# Side-chain changes in a minibinder against a Knr4/Smi1-like protein

The target is a Knr4/Smi1-like domain-containing protein from Actinomycetes.

Target sequence: MAEAASWGEFFKIWQANQLVPIEPNRLTNSPVPERTRQFLSGVGLPIEAPLYVTFYHDERLLKPTVFKGDFYLLVGDDSGNLLGLRNDTGELWSIDGSLEQAWFVNSTLCNFILFLGLYEKHYCDLEKYIIARDAKALEEPGNWWSIIMEQMGYGFL

Starting minibinder sequence: SKENLKKLKKYKEDSEKNPDNFLKNHADIVNAIVDLPVEDLDELAQIVYSMMTAKSKEEKIKINKKVLKFLDKMIKKLEALQ

Folding the sequences together gives this model.
């Protein structure tokens, strides 16, 4: 598996006023992996994001949510589905309440934020980059990034 | 640029006055040094993390010594590029 991007790479990709570090006392006793907690306090969450994504900076952040028997911690939404981290694994999933289905997004929150930043900068080989860093994101056609890659191929994005 | 150098000098003064000013200024500090090697931004992120996780005023004062040394180093790097 390729190594994760260094924290400094996020500052190169995102404008720094777009990343807000999260106070550690909001992360205390969270079941999210320690590496994700450290990322949230050292790098932070984007204030604005592309692809209709909103990250929560208020009390909704890391709010426990149960969907079809699985436990999630909310990080945002994509203007249709909630975005949640699975407890203990830290995988990011998209929760569609109307279809009663959850779709894989990324193995980590860090990867999601990295790929969103590269998308916004019009990185020319984004699909190949995703395959190299988080191939699971593109394994199924219903996966969040699979849908985005298809829409980019048709010029809709 | 000369604007970024002027900003860093101001942010160093702010941190000398009050250790809490570093986090208030951190985004602007990132922007002022964004063109330097990623290793400098990594160091900045680690100091941000340290300051965010500091549990006491005494701990913040210790970390602020690192802040001041870091800002001095960045100022010198930017001066060398002018």
């Amino acid at each position: 598996m390729a190594e994760a991007a260094s924290w400094g790479e996020f500052f190169k990709i995102w404008q720094a006023n777009q990343l807000v570090p999260i106070e550690p006392n909001r992360l205390t006793n969270s079941p999210v992996p320690e590496r994700t907690r450290q990322f949230l306090s050292g790098v932070g969450l984007p204030i604005e994001a592309p692809l209709y994504v909103t990250f929560y900076h208020d009390e909704r952040l890391l709010k426990p949510t149960v969907f079809k028997g699985d436990f999630y911690l909310l990080v945002g939404d994509d203007s249709g589905n909630l975005l949640g981290l699975r407890n203990d694994t830290g995988e990011l999933w998209s929760i569609d309440g109307s279809l009663e289905q959850a779709w894989f997004v990324n193995s980590t929150l860090c990867n999601f934020i990295l790929f969103l930043g590269l998308y916004e900068k019009h990185y020319c080989d984004l699909e190949k980059y995703i395959i190299a860093r988080d191939a699971k994101a593109l394994e199924e056609p219903g996966n969040w990034w699979s849908i985005i890659m298809e829409q980019m191929g048709y010029g809709f994005l | 640029s000369k604007e970024n150098l002027k900003k860093l000098k101001k942010y160093k003064e702010d941190s000398e006055k009050n250790p809490d000013n570093f986090l208030k200024n951190h985004a602007d500090i990132v922007n002022a040094i964004v063109d330097l090697p990623v290793e400098d931004l990594d160091e900045l992120a680690q100091i941000v993390y340290s300051m965010m996780t500091a549990k006491s005023k005494e701990e913040k004062i210790k970390i602020n010594k690192k802040v001041l040394k870091f800002l001095d180093k960045m100022i010198k790097k930017l001066e060398a590029l002018q």

All structures and binding outcomes described here come from computation, and none is an experimental measurement.

## 1. T53S

Binder Thr53, in helix 3, rests against target Pro24. Changing it to serine is predicted to leave the stability of the complex about the same, so the starting sequence remains the working design. Ser53 only grazes Pro24, and binder Tyr49 loses contact with target Gly42. The methyl group that distinguishes threonine from serine apparently contributes little here.

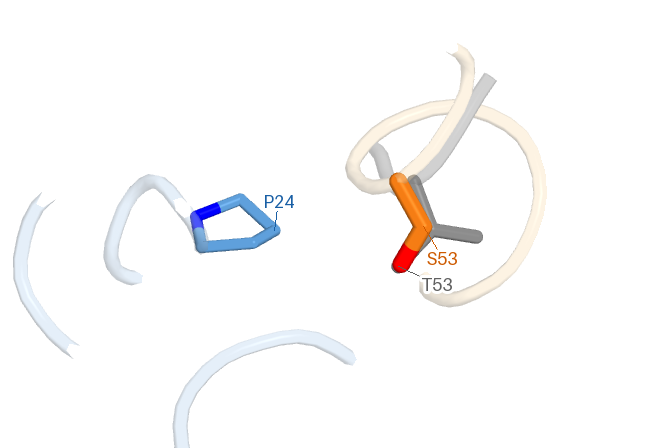
T53S beside target Pro24, with the old side chain in gray, the new one in orange and the target in blue. Throughout, dashed lines are the polar contacts of just the one model drawn; only those that persist from model to model count as bonds in the text.

## 2. N31A and V38Y

Binder Asn31, in helix 2, lightly touches target Ala16, while Val38, in helix 3, packs against target Gly8, Glu9 and Lys12. Together, N31A and V38Y are predicted to destabilize the complex strongly, and neither is kept. No reliable binding arrangement emerges. A tyrosine ring may be too bulky to lie against this target helix, although the alanine could also contribute.

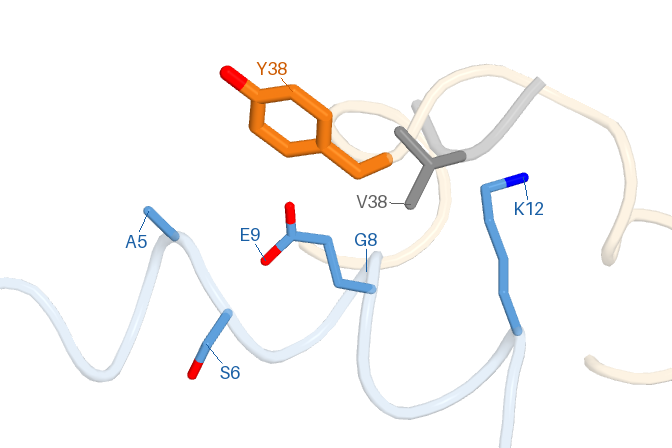
V38Y with target Ala5, Ser6, Gly8, Glu9 and Lys12.

## 3. L41G and A45L

This design alters two positions one turn apart in binder helix 3. Leu41 contacts target Gly8, Phe11 and Lys12, and Ala45 sits against target Trp7 and Phe11. A large destabilization is predicted, leaving the working design unchanged. The variant cannot be placed on the target with confidence. Glycine removes a hydrophobic side chain and tends to loosen helices, while leucine adds bulk beside two aromatic rings. Either could be responsible.

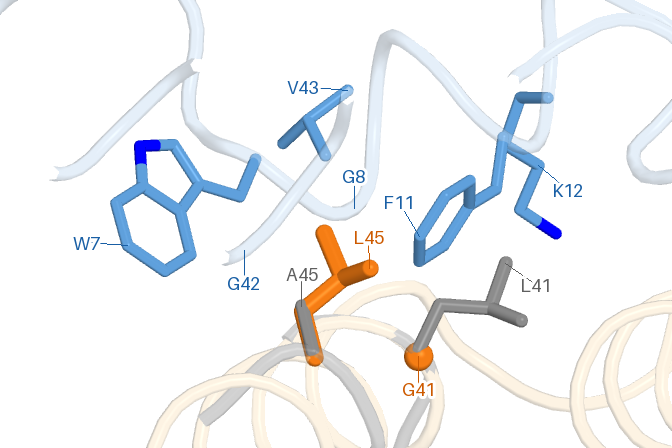
L41G and A45L laid onto the earlier pose, with target Trp7, Gly8, Phe11, Lys12, Gly42 and Val43.

## 4. Y49E and M52G

Further along helix 3, binder Tyr49 lies against target Trp7, Gln38, Ser41 and Gly42, and binder Met52 covers the target loop from Pro21 to Pro24. The two changes are predicted to make the complex much less stable and are dropped. The binder's position becomes uncertain. Exchanging a broad ring for a charge and removing the methionine side chain probably strips away much of the packing at this end of the interface.

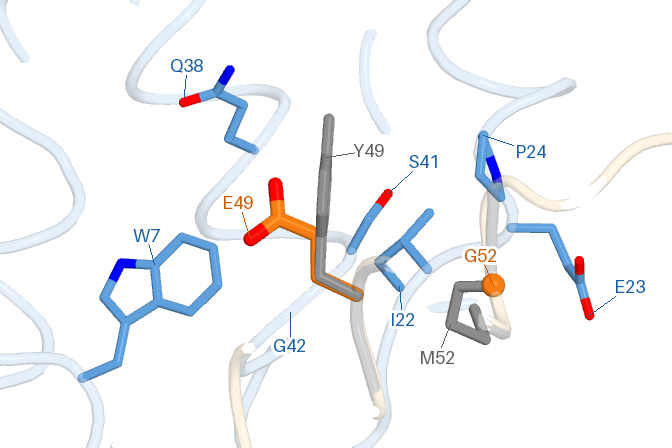
Y49E and M52G laid onto the earlier pose, with target Trp7, Ile22, Glu23, Pro24, Gln38, Ser41 and Gly42.

## 5. V48R

Binder Val48, also in helix 3, makes only marginal contact with target Pro21, Ser41 and Gly42. Arginine here is predicted to stabilize the complex, and V48R enters the working design.

Arg48 packs against Pro21 and forms a hydrogen bond to the backbone of Gly42. Its length probably lets it cross a gap that valine leaves open, with the hydrocarbon portion meeting the proline and the guanidinium group serving as a hydrogen-bond donor. Other contacts shift as well: binder His26 moves from target Pro21 to Phe11, binder Leu41 loses target Phe11, and binder Met52 loses target Glu23.

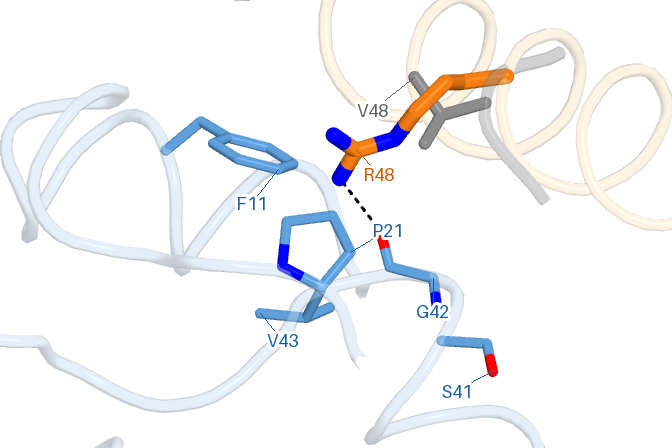
V48R with target Phe11, Pro21, Ser41, Gly42 and Val43.

## 6. A27L and L41T

In the working design, binder Ala27 of helix 2 packs against target Ala16 and Asn17, and binder Leu41 against target Gly8 and Lys12. The pair of changes is predicted to destabilize the complex severely and is discarded. No dependable model of the bound state results. Leucine may crowd the close approach that alanine allows, while the shorter, more polar threonine may fail to replace the packing of Leu41.

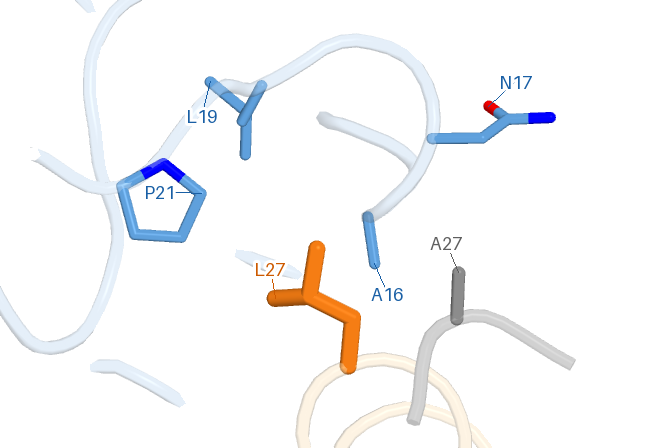
A27L with target Ala16, Asn17, Leu19 and Pro21.

## 7. Q46L and Y49S

Binder Gln46 and Tyr49, both in helix 3, touch target Trp7, and the tyrosine also reaches Gln38, Ser41 and Gly42. With leucine and serine in their places, predicted stability falls sharply, so the working design stands. The bound arrangement is unresolved. Serine retains a hydroxyl but none of the ring's surface, which is a plausible cause, although the effect of Q46L cannot be separated from it.

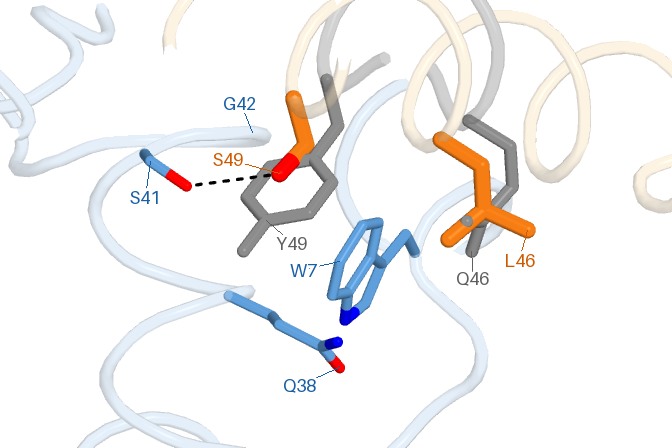
Q46L and Y49S with target Trp7, Gln38, Ser41 and Gly42.

## 8. A45F

The methyl group of binder Ala45 faces target Trp7 and Phe11. Phenylalanine at this position is predicted to destabilize the complex greatly, and alanine is retained. The variant has no well-defined placement on the target. Although aromatic rings often pack well together, there seems to be room here only for a small side chain, a reading that also fits the design containing A45L.

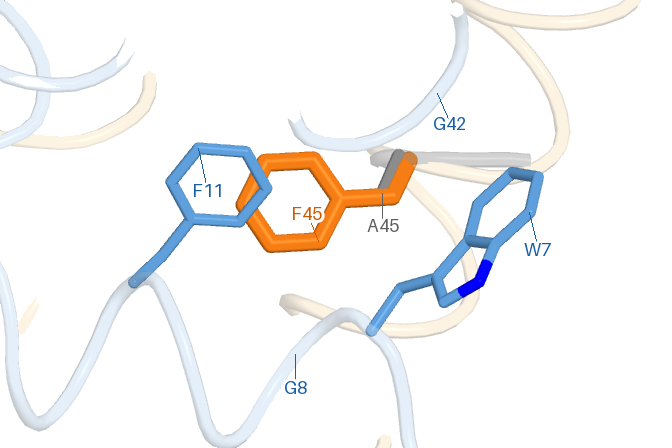
A45F laid onto the earlier pose, with target Trp7, Gly8, Phe11 and Gly42.

## 9. D42Q

Binder Asp42, in helix 3, forms a hydrogen bond to the backbone of target Trp7 in the working design. The prediction for glutamine is a far less stable complex, and the change is not adopted. The binder takes up a different position, in which Gln42 packs against and hydrogen-bonds to target Ser41. Trp7 lies at the start of a target helix, where backbone NH groups are exposed. A short carboxylate suits such a site, and the longer, neutral glutamine probably cannot cap it in the same way.

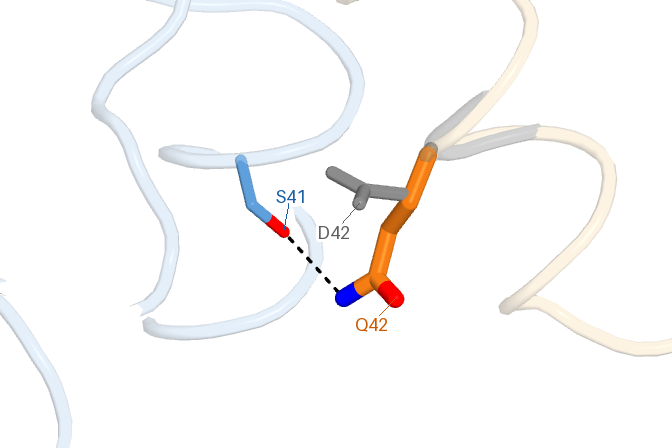
D42Q with target Ser41, showing the old binder laid onto the new pose.

## 10. V38F

Binder Val38, which contacts target Gly8, Glu9 and Lys12, becomes phenylalanine. This single change is predicted to destabilize the complex substantially and is set aside. The modelling yields no trustworthy bound structure. As with the earlier tyrosine, a ring probably needs more space than the target helix leaves, and this time no second change complicates the comparison.

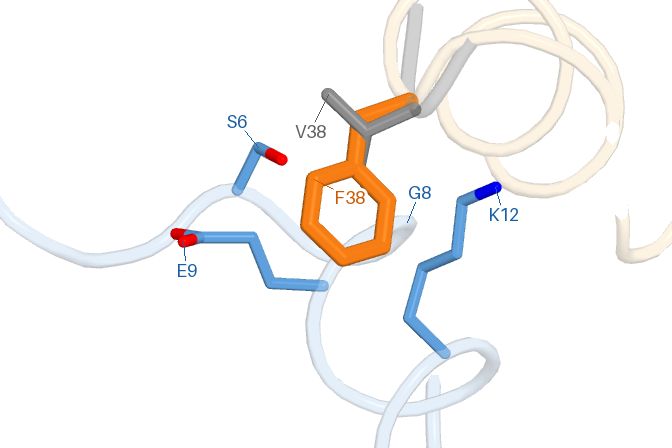
V38F laid onto the earlier pose, with target Ser6, Gly8, Glu9 and Lys12.

## 11. S15A and N25E

Neither binder Ser15, in helix 1, nor Asn25, in helix 2, touches the target consistently. Their replacement by alanine and glutamate is predicted to stabilize the complex, and both changes join V48R in the working design. The new residues also lack persistent target contacts, so the interface does not explain the gain. Both favor helices more than the residues they replace and may steady the binder's own fold, but their separate contributions are unknown.

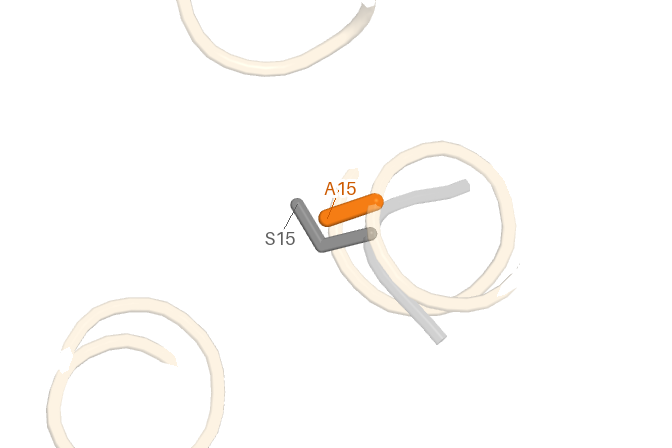
S15A, with no target residue near enough to be drawn.

## 12. V30F and Y49Q

Binder Val30, in helix 2, packs against target Phe11 and Ala16, while Tyr49 spans target Trp7, Gln38, Ser41 and Gly42. Combined, the changes are predicted to cause a major loss of stability, and neither is carried forward. The binder has no convincing placement. Phenylalanine may overfill the space around Val30, and glutamine lacks the flat face of tyrosine. Either effect, or both, could account for the result.

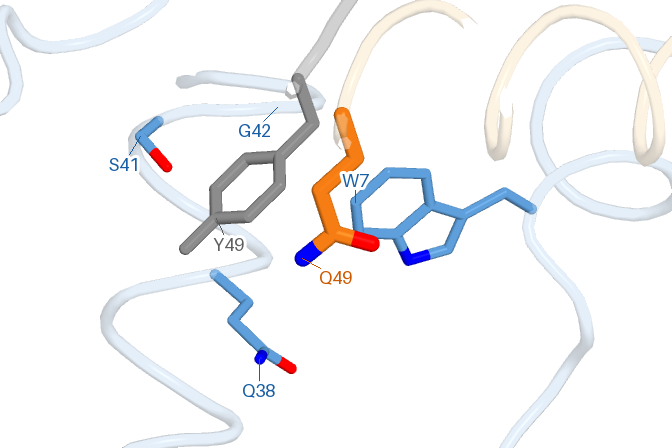
Y49Q with target Trp7, Gln38, Ser41 and Gly42.

## 13. M52N

In the working design, binder Met52 lies against target Pro21 and Pro24. Asparagine is predicted to destabilize the complex markedly, so methionine stays. Where the variant would sit is unclear. A flexible, nonpolar side chain can fit against proline rings, whereas a short amide offers less reach and less hydrophobic surface. The same reasoning would apply to the earlier glycine at this position.

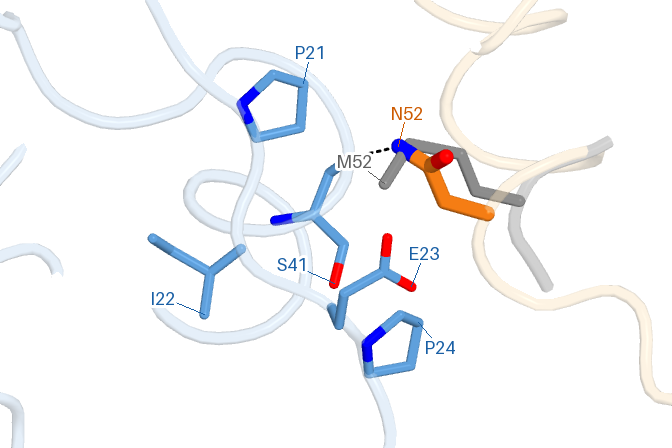
M52N with target Pro21, Ile22, Glu23, Pro24 and Ser41.

## 14. N31V and L36D

Binder Asn31 brushes target Ala16, and Leu36, in the loop between helices 2 and 3, makes a backbone hydrogen bond to target Lys12. The complex is predicted to be strongly destabilized by these changes, which are not retained.

Val31 still only brushes Ala16, while Asp36 loses the hydrogen bond and hardly meets Lys12 despite its opposite charge. Binder His26 also loses target Phe11, and binder Ala27 loses target Ala16 and Asn17. One possibility is that leucine helps hold the loop and helix 2 in position, although N31V may share responsibility.

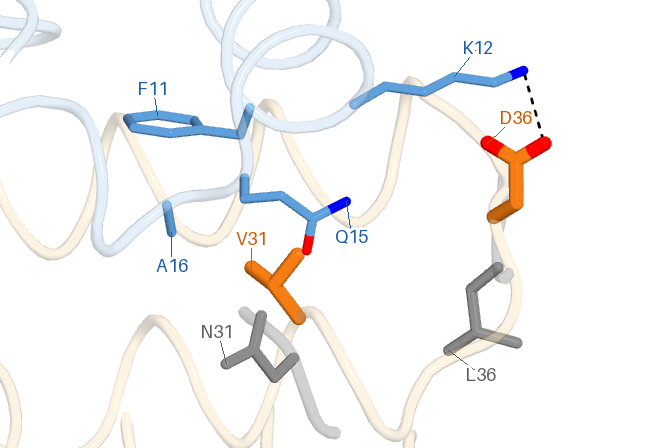
N31V and L36D with target Phe11, Lys12, Gln15 and Ala16.

## 15. H26F

Binder His26, in helix 2, packs against target Phe11. Phenylalanine in its place is predicted to stabilize the complex, and H26F is added to the working design. Phe26 contacts the same target residue, so the gain probably reflects better packing with an existing partner. A fully nonpolar ring suits Phe11 and avoids the cost of shielding histidine's polar nitrogens from water.

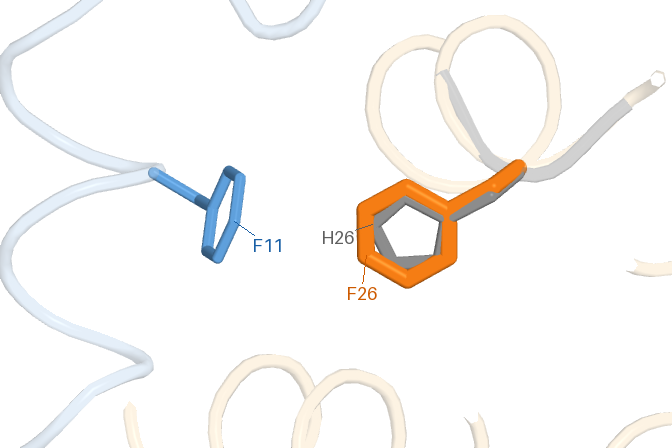
H26F beside target Phe11.

## 16. A27V and D42E

Binder Ala27 sits against target Ala16 and Asn17. Binder Asp42 now touches target Ser6 and hydrogen-bonds to the backbone of Trp7 and Gly8. Enlarging both residues is predicted to destabilize the complex greatly, and the working design is unchanged. No bound arrangement is reliably predicted. Glutamate keeps the charge but, like glutamine, may be too long to cap the target helix. Branched valine could also crowd Ala16 and Asn17, so the result cannot be assigned to one change.

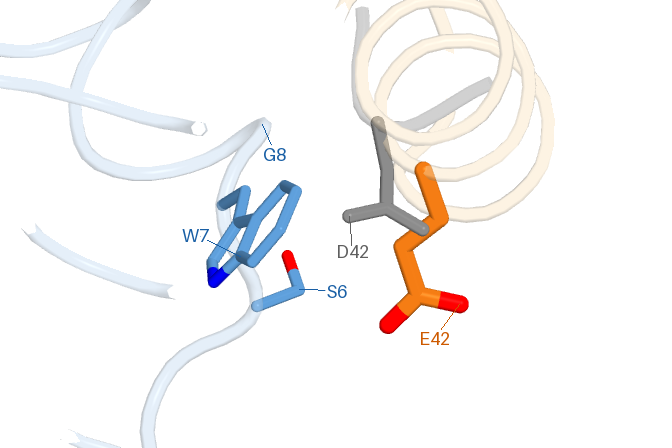
D42E laid onto the earlier pose, with target Ser6, Trp7 and Gly8.

## The resulting design and what the target favors

The best design carries S15A, N25E, H26F and V48R. It is predicted to form a far more stable complex than the starting design, and its interface is modelled with confidence.

Final sequence: SKENLKKLKKYKEDAEKNPDNFLKEFADIVNAIVDLPVEDLDELAQIRYSMMTAKSKEEKIKINKKVLKFLDKMIKKLEALQ

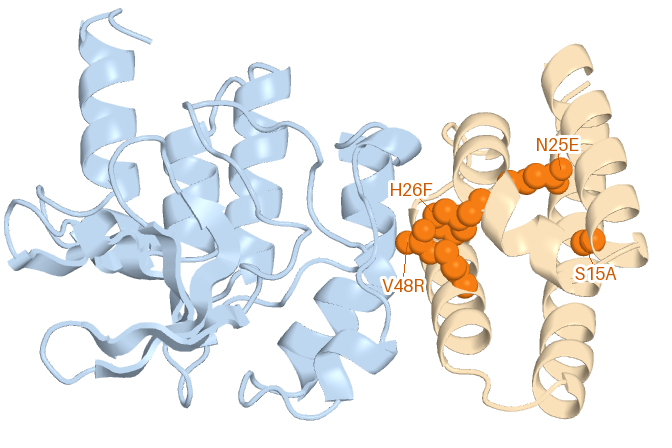
The whole final complex, with the target in pale blue, the binder in pale orange and the side chains that differ from the start as orange spheres.

The predictions favor close, largely nonpolar packing along the target helix that bears Trp7, Phe11 and Ala16. Phenylalanine is preferred over histidine at binder position 26, while Val38 and Ala45 should stay compact, since phenylalanine at either is enough to cause a large predicted loss. Binder Ala27, Val30, Leu41, Gln46 and Tyr49 complete this surface, with the tyrosine extending to target Gln38, Ser41 and Gly42. Keeping them is the cautious choice, although each is changed only in combination.

The favored polar contacts mostly involve backbone atoms. Binder position 42 appears to need a short carboxylate for the backbone of target Trp7 and Gly8, and position 48 benefits from an arginine that packs on target Pro21 and reaches the backbone of Gly42. The backbone at binder Val34 and Leu36 hydrogen-bonds to target Lys12. Over target Pro21 and Pro24, the predictions favor a long nonpolar residue such as Met52, whereas binder position 53 accepts threonine or serine. Away from the interface, Ala15 and Glu25 are favored as a pair.

The predictions argue against adding bulk at close contacts, lengthening Asp42, disturbing the loop around Leu36, or replacing the large packing residues with small or polar ones.